Nanobody mutants against adenine phosphoribosyltransferase

Target sequence: MSTSSHPPASKPDPTVNADASQRRLSSSDAAGSAELANLKVNLKSALRQFPDFPSKGILFEDILPIFADASLHQKLVRALELHVSKNYAQKPDVIVGLEARGFLFGPSLALALGAAFVPVRKQGKLPGPTETASYEKEYGQDFFQIQADAIKKGQRVIIVDDIIATGGSAGAAGDLVQRLGGELLGYLFILELDFLKGRDKLNAPVYTLLSGQESKME

Starting nanobody, numbered sequentially like the target: EVQLVESGGGLVQAGGSLRLSCAASGFISGASFIYWYRQAPGKEREWVAAIFPGNKTLYADSVKGRFTISRDNSKNTVYLQMNSLKPEDTAVYYCNVLVFDSSYEPEHYWGQGTQVTVSS

Predicted starting complex, target first:
């Protein structure tokens, strides 16, 4: 530690975090970080892009080829597993997936992490007592629901969906988790529409696996 | 349901100006993508201008510098200011709003169109 002789006795040295540095330099952390980086390259190369779809100036990113290939699907789940293991001090107890495309990978991720899977669905789709949260859309509100007994107080939760856009649906799901007494650890997405600033609506950490997706607002 | 009504069309001499309006019966969110298209007799519908979330604007080459798209969210209205009009701008002009629903699928809403005729 080249800077260990700097700090005054009353303040930690802000240029050095020996515990974090040592953990990041472990051989298991370095191997996991390299594996994750390779997985992201493979997954990003599998995306299809459709310029001017659905309309002029929009680049549509198609993630469905990942799910249509068993090997790529396994790589997606592995990449998210590696991210969670590296960046969360405590493992989640529950993965909450949003209807419909969070269901494509949420259960597999839950199994890989030893966590339960709980769906959040549009209003009217779940039996039994539910909690309901709203979010705004073009004309009025949409409503998401979770079964009232699906999450127990104190359980650690990660919310997943395929793409974050405006953040409304994800925010409603976070509200539901917190109403049931869950501890919201964060949100995981595959893609993000950065120009919509949806992550700014969310009050927990947000991770997008294939970051650097370009907006086609030209 | 969303209903879009264009207005402001009419007959104008070359070099003149018109301002088209597209009034929505419901809320046009800042997350909406808004387009103007036009269709001249015997031709395919063509894109003219767009305004995206964050008020980023795009224009077809044929109208750059002459047309300006804008929106007033407080009035649920989008405008197309058309200056230096040419006879080749004669067309029916359509407003189109694109939104993504909660399942991130595109939904398009179209107006009925307003006629613009530019005489030489």
């Amino acid at each position: 530690m080249s800077t260990s002789s700097h700090p005054p006795a009353s303040k930690p040295d802000p240029t050095v975090n020996a515990d974090a540095s040592q953990r990041r330099l472990s051989s298991s952390d370095a191997a996991g970080s390299a594996e994750l980086a390779n997985l992201k390259v493979n997954l990003k190369s599998a995306l299809r892009q459709f310029p001017d779809f659905p309309s002029k100036g929009i680049l549509f990113e198609d993630i469905l080829p990942i799910f249509a290939d068993a090997s790529l699907h396994q790589k997606l789940v592995r990449a998210l597993e590696l991210h969670v293991s590296k960046n969360y001090a405590q493992k989640p107890d529950v993965i909450v997936g949003l209807e419909a495309r969070g269901f494509l990978f949420g259960p597999s991720l839950a199994l890989a992490l030893g966590a339960a899977f709980v769906p959040v669905r549009k209003q009217g789709k779940l039996p039994g007592p539910t909690e309901t949260a709203s979010y705004e859309k073009e004309y009025g509100q949409d409503f998401f629901q979770i079964q009232a007994d699906a999450i127990k107080k104190g359980q650690r939760v990660i919310i997943v969906d395929d793409i974050i856009a405006t953040g409304g649906s994800a925010g409603a799901a976070g509200d539901l988790v917190q109403r049931l007494g869950g501890e919201l650890l964060g949100y995981l997405f595959i893609l993000e529409l950065d120009f919509l600033k949806g992550r700014d609506k969310l009050n927990a950490p947000v991770y997008t696996l294939l970051s650097g997706q370009e907006s086609k607002m030209e | 349901e969303v209903q879009l009504v264009e207005s402001g069309g009419g007959l104008v001499q070359a070099g003149g100006s018109l301002r088209l309006s597209c009034a929505a019966s419901g809320f046009i969110s800042g997350a909406s993508f808004i387009y103007w298209y036009r269709q001249a007799p015997g031709k395919e519908r063509e894109w003219v201008a767009a305004i995206f979330p964050g008020n980023k604007t795009l224009y077809a080459d044929s109208v750059k510098g002459r047309f300006t798209i804008s929106r007033d969210n407080s009035k649920n209205t989008v405008y197309l200011q058309m200056n230096s009009l040419k006879p080749e701008d004669t067309a029916v002009y359509y407003c189109n709003v694109l939104v993504f629903d909660s399942s991130y699928e595109p939904e398009h809403y179209w107006g009925q169109g307003t006629q613009v005729t530019v005489s030489s």

All structures and binding changes here are computed predictions, unconfirmed by measurement.

Q: The nanobody's A31 grazes the target's T166 and L196, and its F52 rests on G57, I58 and M217. With A to T at position 31 and F to R at 52, which way would binding move?

A: Probably nowhere, so the parent sequence stays. T31 packs on L196, while R52 hydrogen-bonds to the target backbone at G57, M217 and E218, perhaps making up for the lost ring.

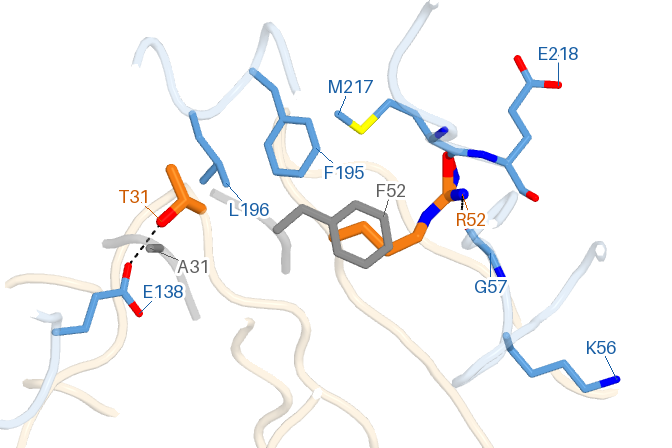
F to R at 52 and A to T at 31 near the target's G57, L196 and M217, with old side chains gray, new ones orange and target residues blue. Here and below, any dashes link polar atoms that lie close in one sampled model; a bond that most other predictions lack is treated as absent in the text.

Q: Take G to I at position 26, I to H at 28, S to H at 32 and F to M at 52. G26 has no steady contact, I28 brushes the target's E138, S32 hydrogen-bonds to it, and F52 is as above. Tighter or looser?

A: Neither, by prediction, and the swaps are dropped. The pose shifts and both S29 and H32 lack hydrogen bonds to E138, but a salt bridge from the nanobody's E105 to the target's R101 may compensate.

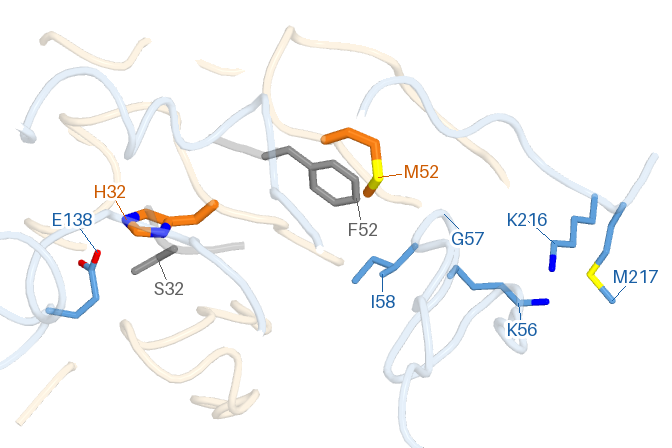
F to M at 52 and S to H at 32, with the target's G57, I58 and E138.

Q: Y35 lies against the target's S55 and K56, hydrogen-bonding to K56's backbone, while S103's backbone bonds to the target's R101. How would you categorise Y to H at position 35 with S to Y at 103?

A: Affinity-reducing, in the model. Y103 finds the target's F60, E61, I163 and L193, but the shorter H35 bonds to S55 instead of K56. Losing both original bonds may outweigh the added packing.

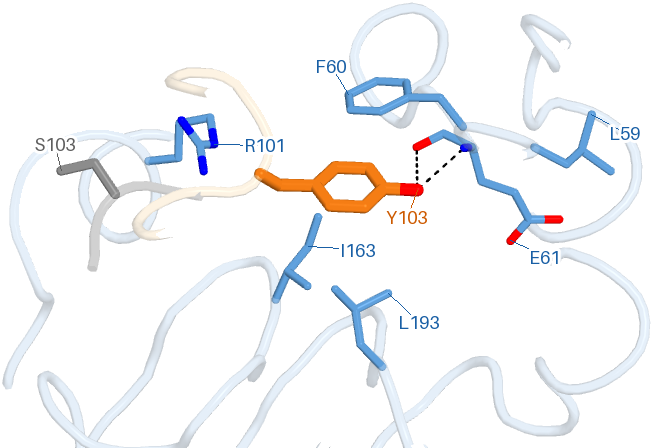
S to Y at 103, overlaid near the target's F60, E61, I163 and L193.

Q: P53 touches the target's F195 and L196, L58 skims G57, M217 and E218, Y104 touches I163 and L193, and P106 meets P54. Do P to L at position 53, L to A at 58, Y to D at 104 and P to S at 106 make a less effective binder?

A: Yes, far less, computationally. No reliable pose emerges, so contacts cannot explain it. Removing two loop-stiffening prolines and putting a charge beside hydrophobic residues are both plausible causes.

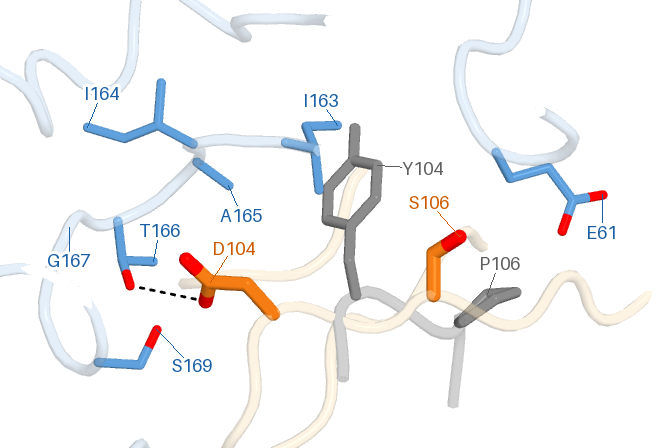
Y to D at 104 and P to S at 106, with the target's E61, I163 and A165.

Q: F27 and, faintly, I28 touch the target's E138, F52 covers G57, I58 and M217, and S102 hydrogen-bonds to Y135. Does the nanobody attach better after F to Y at position 27, I to Y at 28, F to N at 52 and S to F at 102?

A: No, it is predicted to attach about as before, and the parent sequence stands. In a shifted pose, F102 nestles against the target's I58, F60 and L193, and N52 bonds to S215. These gains may merely offset S29's lost bonds to E138.

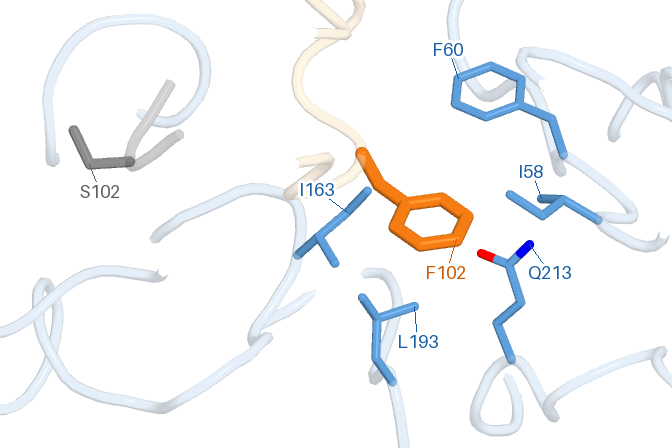
S to F at 102, overlaid near the target's I58, F60, L193 and Q213.

Q: In CDR3, V99 touches the target's E138, S103's backbone bonds to R101, and D101 and E107 lack steady partners. Do V to T at position 99, D to E at 101, S to A at 103 and E to R at 107 damage binding?

A: They don't; predicted binding improves greatly, and this mutant becomes the parent sequence. T99 adds the target's Y139, E101 meets K137, and A103 packs on I163, though R107 sits near the like-charged K137. The nanobody's S102 now hydrogen-bonds to R101, and its Y104 to D62 and the I63 backbone. The loop probably seats better, but no single swap can be credited.

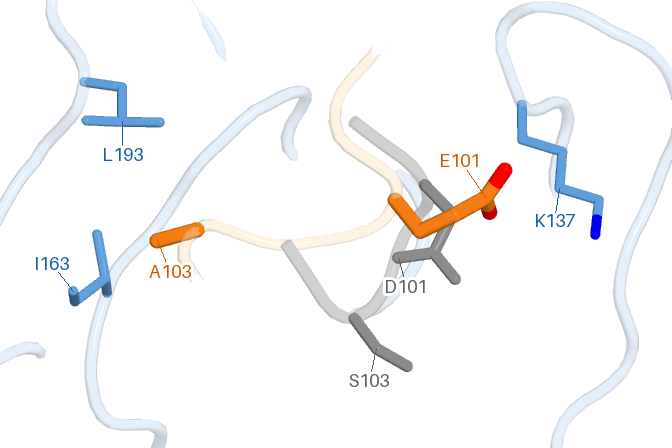
S to A at 103 and D to E at 101, overlaid near the target's K137, I163 and L193.

Q: I28 grazes the target's E138 and Y139. Y104, besides its two hydrogen bonds, packs against F60, I63, L64, R101 and I163. Where would I to V at position 28 and Y to P at 104 send binding?

A: Sharply downward, most likely. V28 rests on Y139, but P104 only brushes I163. Proline has neither tyrosine's reach nor its hydroxyl, which probably explains the fall.

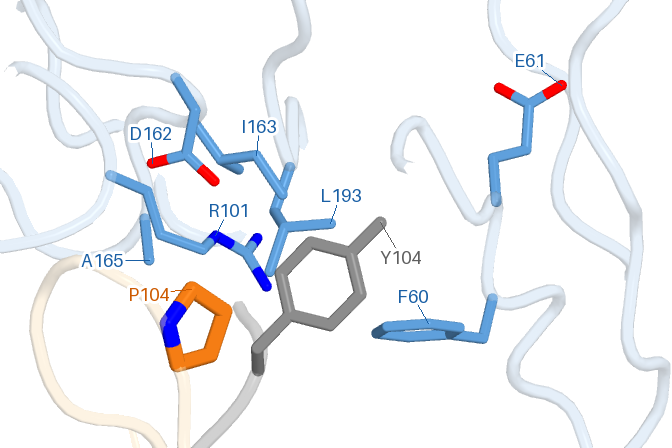
Y to P at 104, with the target's F60, R101 and I163.

Q: S29 and S32 hydrogen-bond to the target's E138, T99 touches E138 and Y139, and Y109 touches Y139. Is a mutant with S to E at position 29, S to A at 32, T to S at 99 and Y to N at 109 tighter or looser?

A: Looser, by prediction. S99 gains a bond to E138, but A32 has no hydroxyl to offer, and E29 brings a negative charge that probably repels that glutamate.

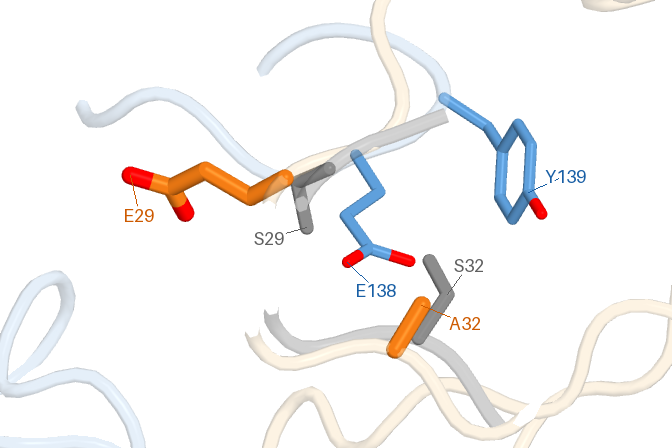
S to E at 29 and S to A at 32, beside the target's E138 and Y139.

Q: Y35 holds the target's S55 and K56, and A103 sits on I163. What category fits Y to Q at position 35 with A to E at 103?

A: Strongly affinity-reducing, as modelled. Q35 hardly reaches S55 and lets go of K56. E103 bonds to the target's R101 through its backbone but gives up I163, a neighbour that may suit a charge poorly.

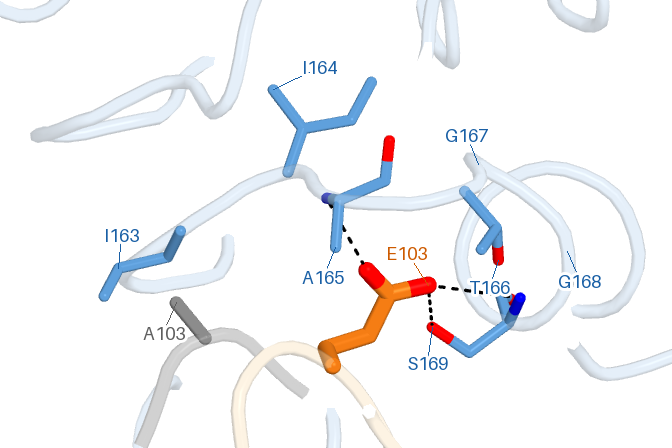
A to E at 103, overlaid near the target's I163, A165 and T166.

Q: F52 lies on the target's G57 and I58, and F100 on P54 and I58. Do F to V at position 52 and F to G at 100 make binding less effective?

A: Yes, much less, the model suggests. V52 touches nothing steadily and G100 only skims E138. Earlier mutants tolerated losing F52, so F100 is the likelier culprit, though valine may also be too short.

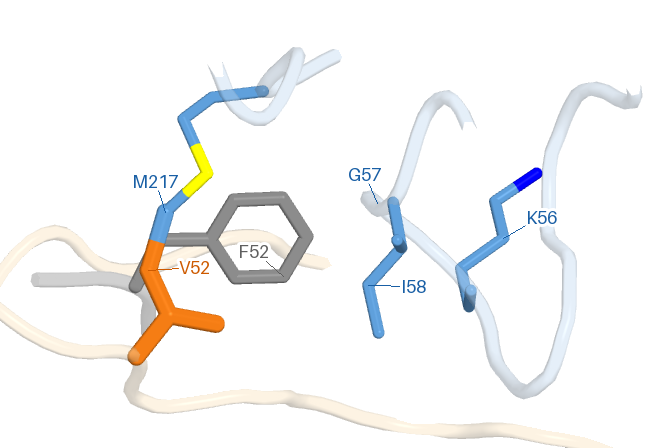
F to V at 52, with the target's K56, G57 and I58.

Q: F27's backbone bonds to the target's Y139, A31 touches L196, Y35 holds S55 and K56, and L98 meets P54. Is attachment better after F to V at position 27, A to N at 31, Y to A at 35 and L to V at 98?

A: No, it is expected to be weaker. N31 and V98 keep their partners, while V27 and A35 lose theirs. Every replacement of Y35 has forfeited the K56 bond, a plausible shared cause.

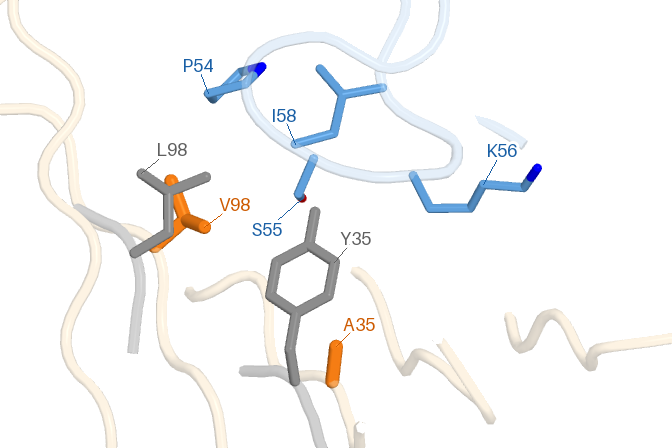
L to V at 98 and Y to A at 35, near the target's P54, S55 and K56.

Q: T99 touches the target's E138 and Y139, and Y104 fills the site around D62 and I63. Do T to Y at position 99 and Y to V at 104 harm binding?

A: They do; predicted binding suffers badly. Y99 gains a bond to E138's backbone, but V104 keeps only the target's R101. Hydrophobicity alone seems unable to replace tyrosine's length and hydrogen bonds.

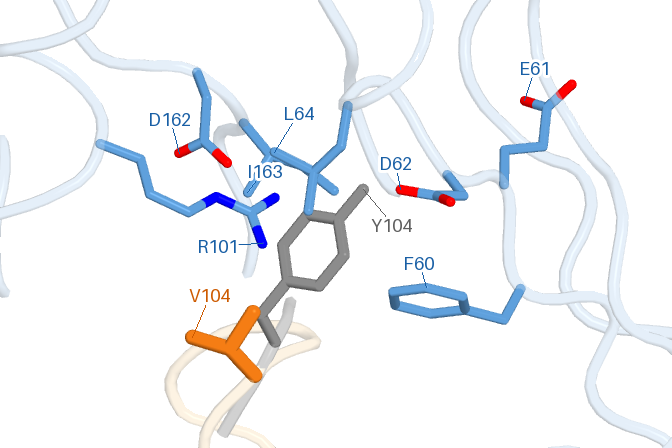
Y to V at 104, with the target's F60, D62, L64 and R101.

Q: I28 brushes the target's E138 and Y139, and F33 packs against I58 and F195. How would binding move with I to L at position 28 and F to L at 33?

A: Upward, most likely, and this becomes the parent sequence. L28 only grazes E138, and L33 keeps both partners. The nanobody's F52 gains F195, P53 regains L196 and F27 packs on E138. Perhaps the smaller L33 lets its neighbours settle closer, though neither swap is tested alone.

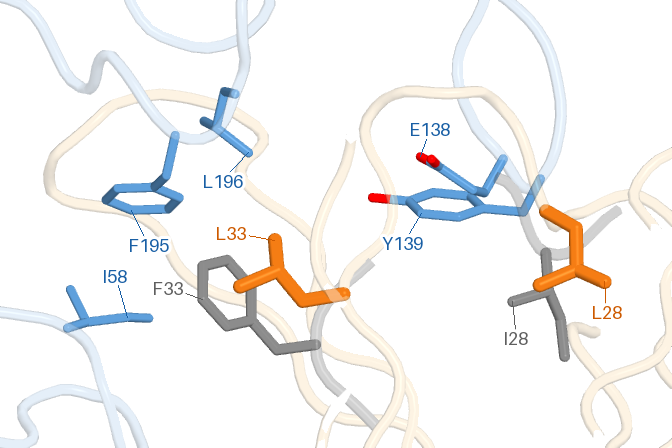
F to L at 33 and I to L at 28, with the target's I58, E138 and F195.

Q: F100 now spans the target's P54, L193, F195 and L196, and Y109 rests on Y139. Do F to L at position 100 and Y to D at 109 tighten or loosen binding?

A: They are predicted to loosen it. L100 misses L193, and D109 loses steady contact. Both losses of aromatic surface could contribute.

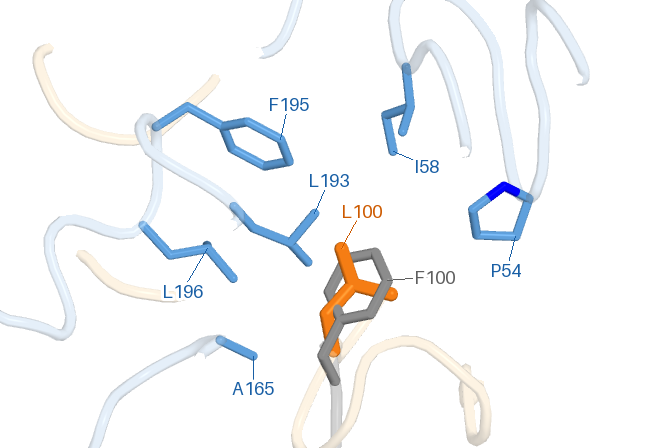
F to L at 100, among the target's P54, L193, F195 and L196.

Q: S29 bonds to the target's E138, L33 touches I58 and F195, L98 meets P54, and F100 spans P54, L193, F195 and L196. How would you class S to G at position 29, L to V at 33, L to Y at 98 and F to L at 100?

A: Strongly affinity-reducing, by computation. The pose shifts, G29 bonds to E138 backbone to backbone, and Y98 adds I58. But V33 loses its contacts and L100 touches only I58 and F195, so thinner hydrophobic packing is a likely cause.

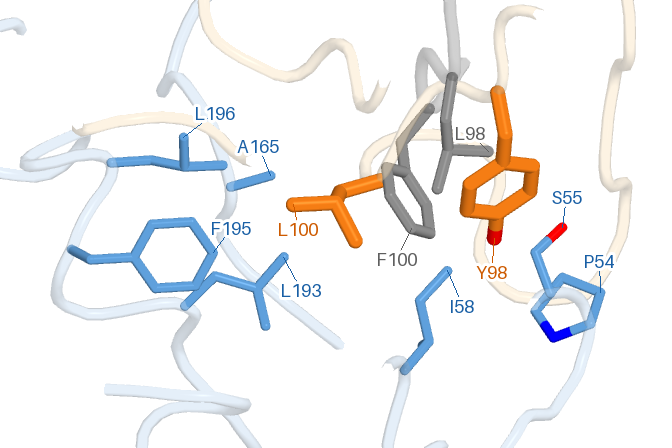
F to L at 100 and L to Y at 98, near the target's P54, I58 and F195.

The best design, predicted to bind far better than the start, carries L28, L33, T99, E101, A103 and R107: EVQLVESGGGLVQAGGSLRLSCAASGFLSGASLIYWYRQAPGKEREWVAAIFPGNKTLYADSVKGRFTISRDNSKNTVYLQMNSLKPEDTAVYYCNVLTFESAYEPRHYWGQGTQVTVSS

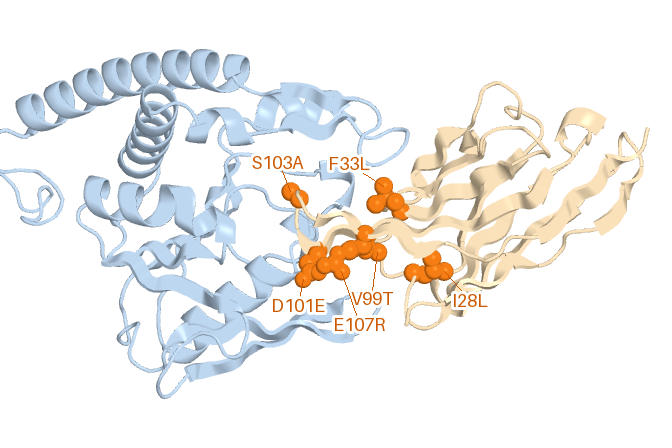
The final complex, with the target pale blue, the nanobody pale orange and changed side chains as orange spheres.

The predictions favor tyrosine at nanobody position 104, packing among the target's F60, I63, L64, R101 and I163 and bonding to D62 and the I63 backbone. Beside it, they favor a small A103 against I163 and L193, and S102 bonding to the target's R101. The target's hydrophobic P54, I58, L193, F195 and L196 suit phenylalanine at 100 and leucine at 33, with position 52 more forgiving. Tyrosine at 35 reaches K56's backbone, serines at 29 and 32 suit E138, and Y109 covers Y139.

They discourage shrinking Y35, F100 or Y104, cutting position 33 down to valine, and placing acids at 29, 103 or 109. Since every mutant combines swaps, these preferences remain inferences.